# Fitting an antibody to a bacterial replication protein

How does an antibody grip a surface that mixes acidic side chains, exposed backbone and aromatic rings? Polar groups need partners to replace the water they lose on binding, while rings need a close fit. This site on a bacterial replication protein poses both problems to an antibody Fv. All structures and binding outcomes here are computed predictions, and none comes from an assay.

Target sequence: MSSYEYQSVMNNTKWQEIRNAMNDCSINTIWRIQNFKTKYISNWDGDWFYHFKGNYKSIEWLEIKIENLEEKDQLINILRTINVPGEAKGDVIKVYGYVQNSNSVNYL

Starting design: VH: QVQLVQSGAEVKKPGASVKVSCKAFGYTFTKYWIHWVRQAPGQGLEWVGWILAKFDVTNYAQKFQGRVTMTRDTSISTAYMELSRLRSDDTAVYYCARTYNKLSPLDIWGQGTMVTVSS VL: DIQMTQSPSSVSASVGDRVTIACRASESVKNNLNWYQQRPGKAPQLLIYAASKLSSGVPSRFSGSGSGTDFTLTINSLQPEDFATYYCQQNYYSQWTFGGGTKLEIK

Computed backbone of the complex, before any changes:
Amino acid sequence: MSSYEYQSVMNNTKWQEIRNAMNDCSINTIWRIQNFKTKYISNWDGDWFYHFKGNYKSIEWLEIKIENLEEKDQLINILRTINVPGEAKGDVIKVYGYVQNSNSVNYL
Amino acid sequence: QVQLVQSGAEVKKPGASVKVSCKAFGYTFTKYWIHWVRQAPGQGLEWVGWILAKFDVTNYAQKFQGRVTMTRDTSISTAYMELSRLRSDDTAVYYCARTYNKLSPLDIWGQGTMVTVSS
Amino acid sequence: DIQMTQSPSSVSASVGDRVTIACRASESVKNNLNWYQQRPGKAPQLLIYAASKLSSGVPSRFSGSGSGTDFTLTINSLQPEDFATYYCQQNYYSQWTFGGGTKLEIK
């Protein structure tokens, strides 16, 4: 896999805004990430403040899982104010750190 | 009636493990988080960690990382805390308590489980 | 971890007195500050949440105030059942921390 096939679609400021927003809201969520280079997928984690911190350039994607599906629209609205590339399917919202150059970039 | 009922007192030797249970009544177990909080004799409250019952996801206080394991069985609405490699300063009452979300307070507490570690 | 410092560590007071207990956080916890009452031999009980909101069934003689780093629990016109230990607790940062407690004793 060549790095010229992918483009970065996030920056550190937007990742930090997600961290702060998820820490500050009352919606129960867990998250996991995939490392861009190694493709390793982390375990699900509920700690935004201490664990979702730094090394953001390694994130290929972030998945946010919602405990209460009734709060999905509220969570999407929070993420929309940050203007993040991603999609929502079921109880999971996916935020992209990198996308393939041939793929369209959808925003929430 | 909403309540959390814990397992009975335990006496253990140093180096052993203990597993305390916390059974929920009167509410939907998977909509709440279960926290564990301990209190050594004559001392204050110390947070041990939480488990998110729906997703079986945990977060532990750094002090207990590597020695504590929190689990649950949703079919019987029960949470568990296991503490390994016990030492005398683990002697405490261990409480379970619930929250609705991470910004909610601990609104319902179990009665506590005394764990005594003595040589 | 965020350190929560309560003062005083103990206080002696009489029925009918007004008592104020302070809690200071080492960093801002915004309004995510809870107060618990623990009577001897019993589990703690929620008293106040979100700095100032009374839990269901808590008498109006209890009040909470503050934001950021400095918080106060006030008990107006103490009753015999109020002699207990009081703990503050922050739930803004994911490593939850309690204050050291304030023991309220009858004079």

Numbering is sequential along each chain. Binder residues carry VH or VL, and residues without a chain label belong to the target. Each trial is compared with the template, the best design so far.

## The heavy-chain loops and CDR-L3

Trial 1. What happens when VH W50→T and VH F55→W in CDR-H2 accompany VH K102→L in CDR-H3?

Result: Predicted affinity falls sharply. In the template, VH W50 rests on G46, VH F55 lies against I30, K65, I66 and E67, and VH K102 hydrogen-bonds to the backbone of M22, N23 and C25. The variant cannot be placed reliably on the target, and no single change can be blamed.

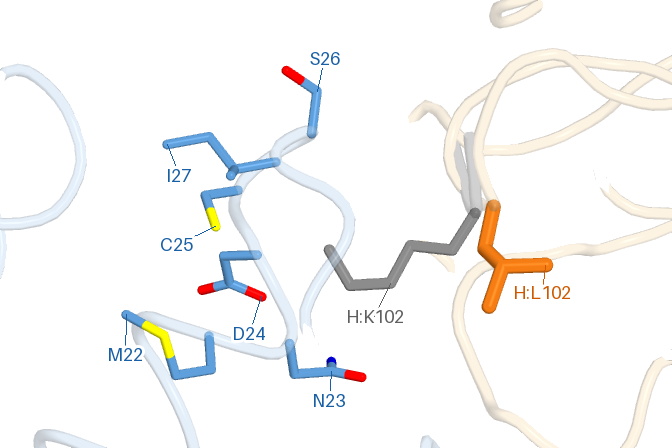
VH K102→L, laid onto the earlier pose beside target M22 to I27, with the old side chain gray, the new one orange and the target blue. In every panel, a dashed line is a polar contact in that particular model; the description keeps to bonds found in a majority of the models.

Trial 2. Does VL Y93→F in CDR-L3 make a difference?

Result: The change is predicted to be tolerated, without a gain, so the template stays. Either ring sits against F49, suggesting that the hydroxyl is dispensable.

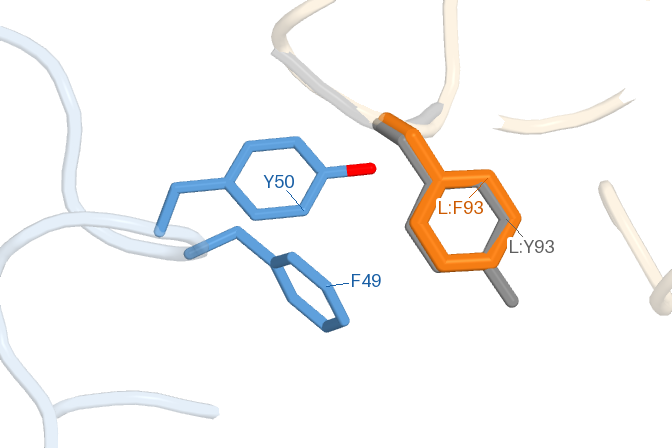
VL Y93→F beside target F49 and Y50.

Trial 3. How do VH N59→G, VH K102→G and VL S94→Y fare together?

Result: The variant is expected to be a weaker binder. VH N59 and VL S94 give up their hydrogen bonds to D47, and VH G102 only grazes the target where lysine bonded to its backbone. VL Y94 meets Y50 and H51, but the whole pose shifts, obscuring each change's share.

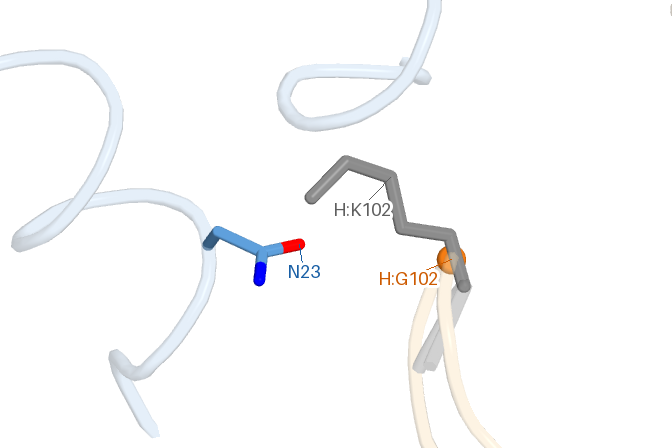
VH K102→G near target N23, with the old binder laid onto the new pose.

## Around CDR-H2

Trial 4. What does VH K54→Y do?

Result: It is predicted to boost binding and enters the template. Lysine hydrogen-bonds to the backbone of E67, whereas tyrosine simply lies against that residue. VH K102 also loses its bond to N23. A broad ring may suit this spot better than a flexible chain, even one of complementary charge.

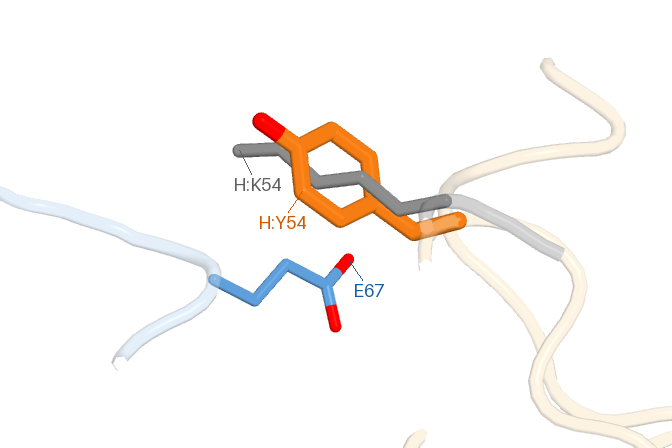
VH K54→Y beside target E67.

Trial 5. What follows from VH W50→S alone?

Result: The change is computed to be strongly unfavorable. Tryptophan covers G46, whose lack of a side chain lets a ring approach closely, while serine makes no lasting contact. The VH N59 bond to D47 also disappears, and new bonds from CDR-H3 apparently cannot compensate.

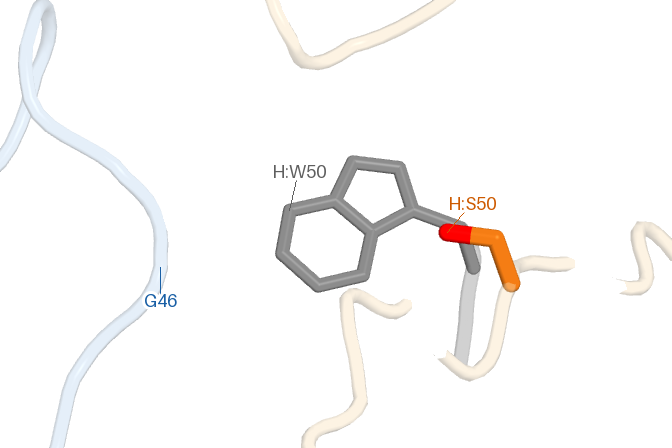
VH W50→S beside target G46.

Trial 6. What about VH Y54→T with VL N91→S and VL Y93→F?

Result: The combination is predicted to be very damaging. VH T54 adds a hydrogen bond to E67, VL F93 touches Y50 as well as F49, and VL position 91 has no stable contact either way. Since VL Y93→F alone is tolerated, suspicion falls on the lost VH ring or an indirect effect of VL S91.

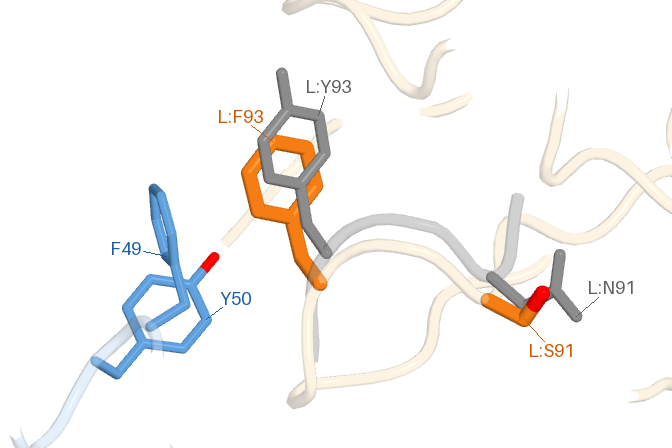
VL Y93→F and VL N91→S with target F49 and Y50.

## The target's D24 to N28 stretch

Trial 7. How does CDR-H3 respond to VH L103→N?

Result: Predicted affinity falls. Leucine nestles against C25 and S26, while asparagine hydrogen-bonds to S26 and the D24 backbone. Those bonds may not repay the lost packing and the cost of stripping water from an amide.

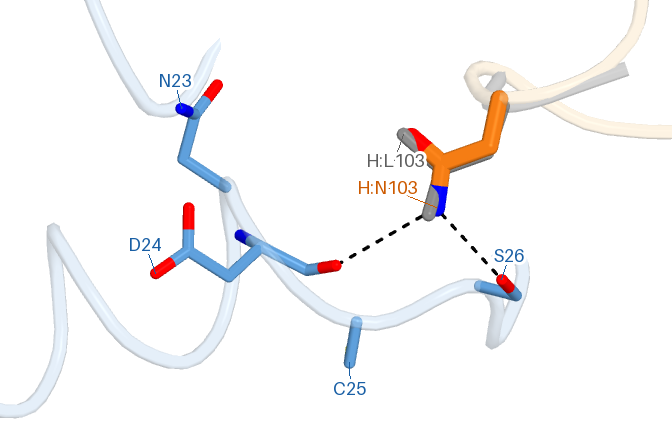
VH L103→N beside target N23 to S26.

Trial 8. What comes of VL Y92→R in CDR-L3?

Result: This variant is expected to be a stronger binder and becomes the template. Tyrosine's hydrogen bond and packing with D24 give way to a salt bridge. Pairing the carboxylate with a positive charge probably explains the gain.

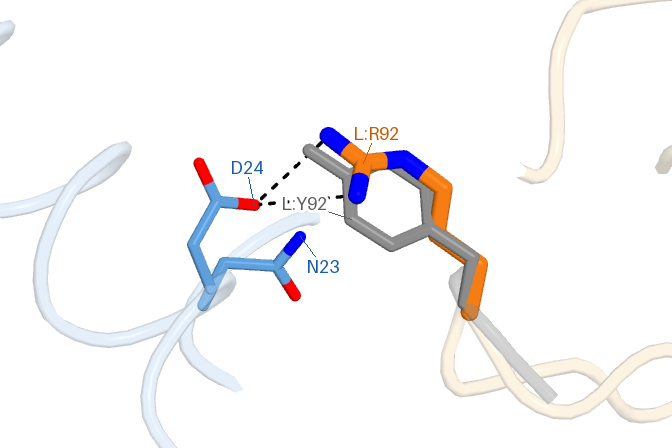
VL Y92→R beside target N23 and D24.

Trial 9. Does VH Y100→N in CDR-H3 matter?

Result: It is predicted to diminish binding. Both residues bond to N28 through their own backbone, so the contacts do not explain the loss.

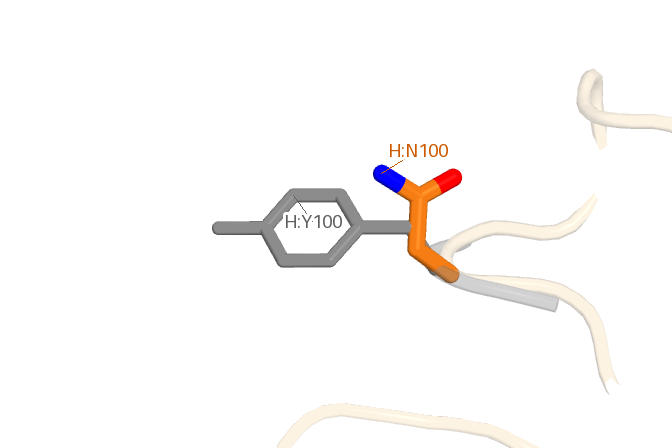
VH Y100→N, with no target residue close enough to be drawn.

## The loops facing Y50, E67 and S26

Trial 10. What is the effect of VL Q95→P in CDR-L3?

Result: Predicted affinity drops steeply. Proline still touches Y50, as glutamine does, though VH F55 loses contact with T29. Proline restricts the backbone and lacks an amide hydrogen, so it may strain the loop.

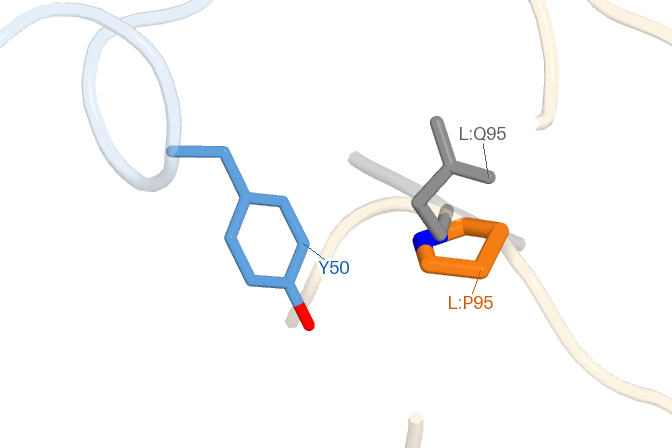
VL Q95→P beside target Y50.

Trial 11. And VL Q95→L at the same position?

Result: The change is computed to be about neutral and is not carried forward. Leucine keeps the Y50 contact, suggesting that glutamine's polar tip is unnecessary.

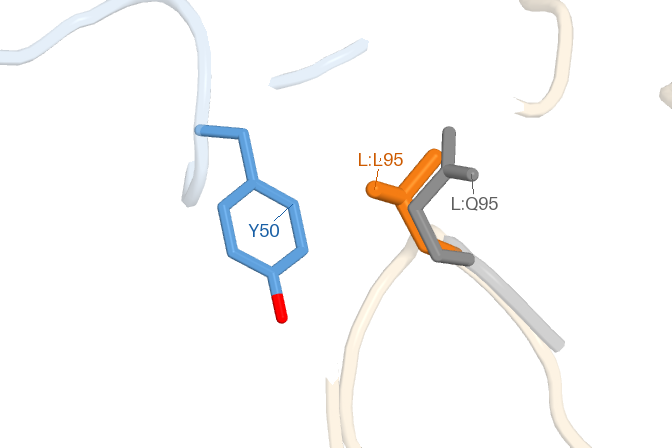
VL Q95→L beside target Y50.

Trial 12. How does VH Y54→R fare in CDR-H2?

Result: A much weaker binder is expected. Arginine stays against E67 and bonds to its backbone, as the original lysine does, while VH F55 loses T29. The ring seems to offer something that a positive charge and a hydrogen bond do not replace.

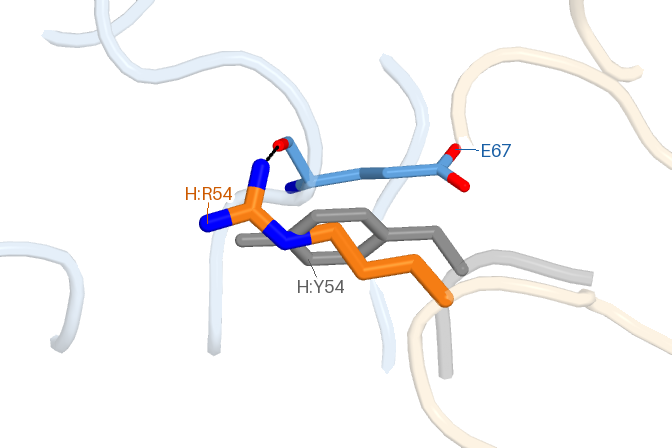
VH Y54→R beside target E67.

Trial 13. What does VH N101→T do in CDR-H3?

Result: It is predicted to be highly damaging. Threonine remains against S26 but lacks asparagine's hydrogen bond to that residue's backbone. Because this bond comes and goes among the templates, it may be only part of the explanation.

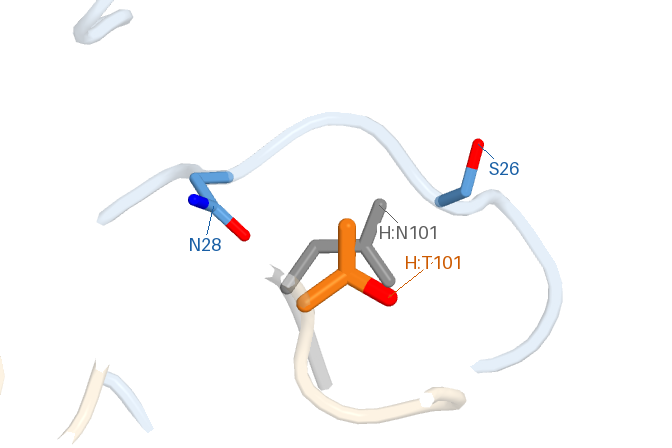
VH N101→T beside target S26 and N28.

Trial 14. What if VH A53→I, VH Y100→K and VL Y93→F arrive together?

Result: The combination is predicted to be advantageous, and all three changes enter the template. Their own contacts are unchanged: VH position 53 has no stable one, VH K100 keeps the backbone bond to N28, and VL F93 lies against F49 and Y50. Elsewhere, the VL R92 backbone gains a bond to N23, and VH N59 settles against D47. The benefit may be indirect, and no one change can claim it.

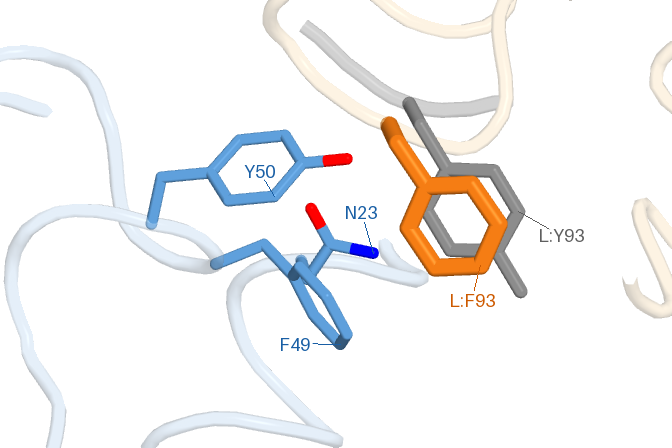
VL Y93→F with target N23, F49 and Y50.

Trial 15. How does VL Q95→P behave in this template?

Result: It is again computed to be strongly unfavorable. This time proline loses the Y50 contact, VL F93 also leaves Y50, and VL S94 no longer bonds to D47. Losses across neighbouring residues fit the idea of a distorted loop.

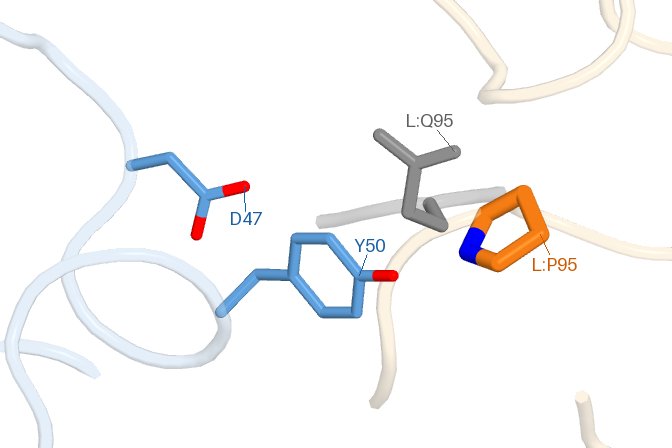
VL Q95→P with target D47 and Y50.

## CDR-H3 and CDR-H2

Trial 16. What happens with VH K102→S alone?

Result: Predicted affinity falls a long way. Lysine touches N23 and reaches the backbone of M22 and C25, near the end of a helix. Serine is probably too short to do so, although the variant yields no trustworthy pose to inspect.

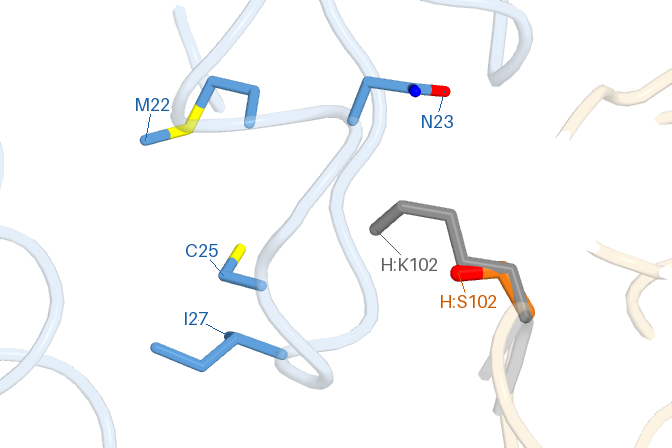
VH K102→S with target M22, N23, C25 and I27.

Trial 17. What does VH V57→W bring to CDR-H2?

Result: It is predicted to diminish binding. Tryptophan keeps valine's contacts with I30 and D45 and spreads onto G46 and D47. Meanwhile VH W50 loses G46 and VH N59 loses D47, so the larger ring appears to displace its neighbours.

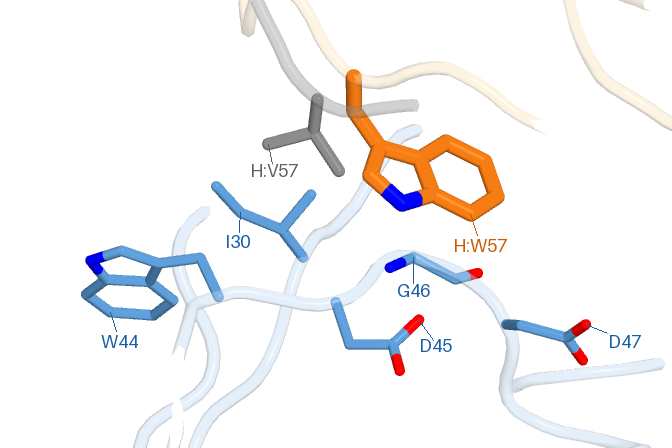
VH V57→W beside target I30 and W44 to D47.

Trial 18. How does VH L52→N fare in the same loop?

Result: The change is computed to be unfavorable. Leucine only brushes N28, T29, I30 and E67, while asparagine hydrogen-bonds to E67. As at VH position 103, a new bond may not offset the loss of a nonpolar side chain.

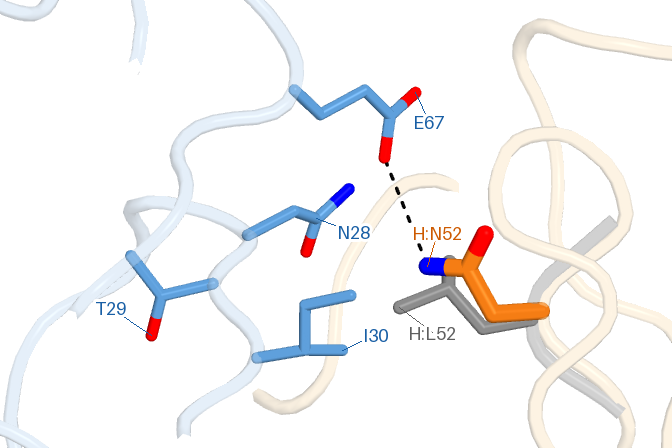
VH L52→N among target N28, T29, I30 and E67.

## The whole interface

The best design is the template from trial 14, carrying VH A53→I, VH K54→Y, VH Y100→K, VL Y92→R and VL Y93→F. It is expected to be a much stronger binder than the starting design, and its interface is modelled with confidence.

Final design: VH: QVQLVQSGAEVKKPGASVKVSCKAFGYTFTKYWIHWVRQAPGQGLEWVGWILIYFDVTNYAQKFQGRVTMTRDTSISTAYMELSRLRSDDTAVYYCARTKNKLSPLDIWGQGTMVTVSS VL: DIQMTQSPSSVSASVGDRVTIACRASESVKNNLNWYQQRPGKAPQLLIYAASKLSSGVPSRFSGSGSGTDFTLTINSLQPEDFATYYCQQNRFSQWTFGGGTKLEIK

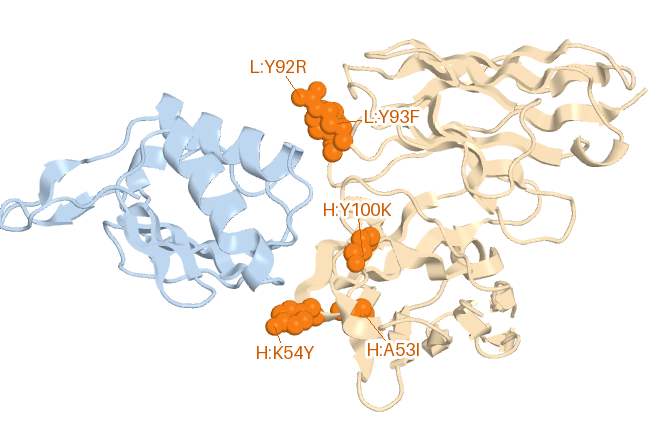
The final complex, with the target pale blue, the binder pale orange and the side chains that differ from the start as orange spheres.

What does this target want? In CDR-H2, the predictions favor rings, with VH W50 over G46 and VH Y54 against E67, alongside a compact VH V57 and a nonpolar VH L52. Near the helix end, they favor long, positive side chains: VL R92 for D24 and VH K102 for the exposed backbone. Beside S26 they favor VH N101 and VH L103, while Y50 accepts glutamine or leucine at VL position 95.

The modelled interface also retains VH W33 on N28, VH F55 against I30 and I66, VL K30 paired with D24, and VH N59 and VL S94 bonded to D47, though no trial isolates them.

The predictions argue against proline at VL position 95, small replacements for VH W50 or VH K102, and bulk at VH position 57. They also favor keeping existing packing over trading it for an extra hydrogen bond.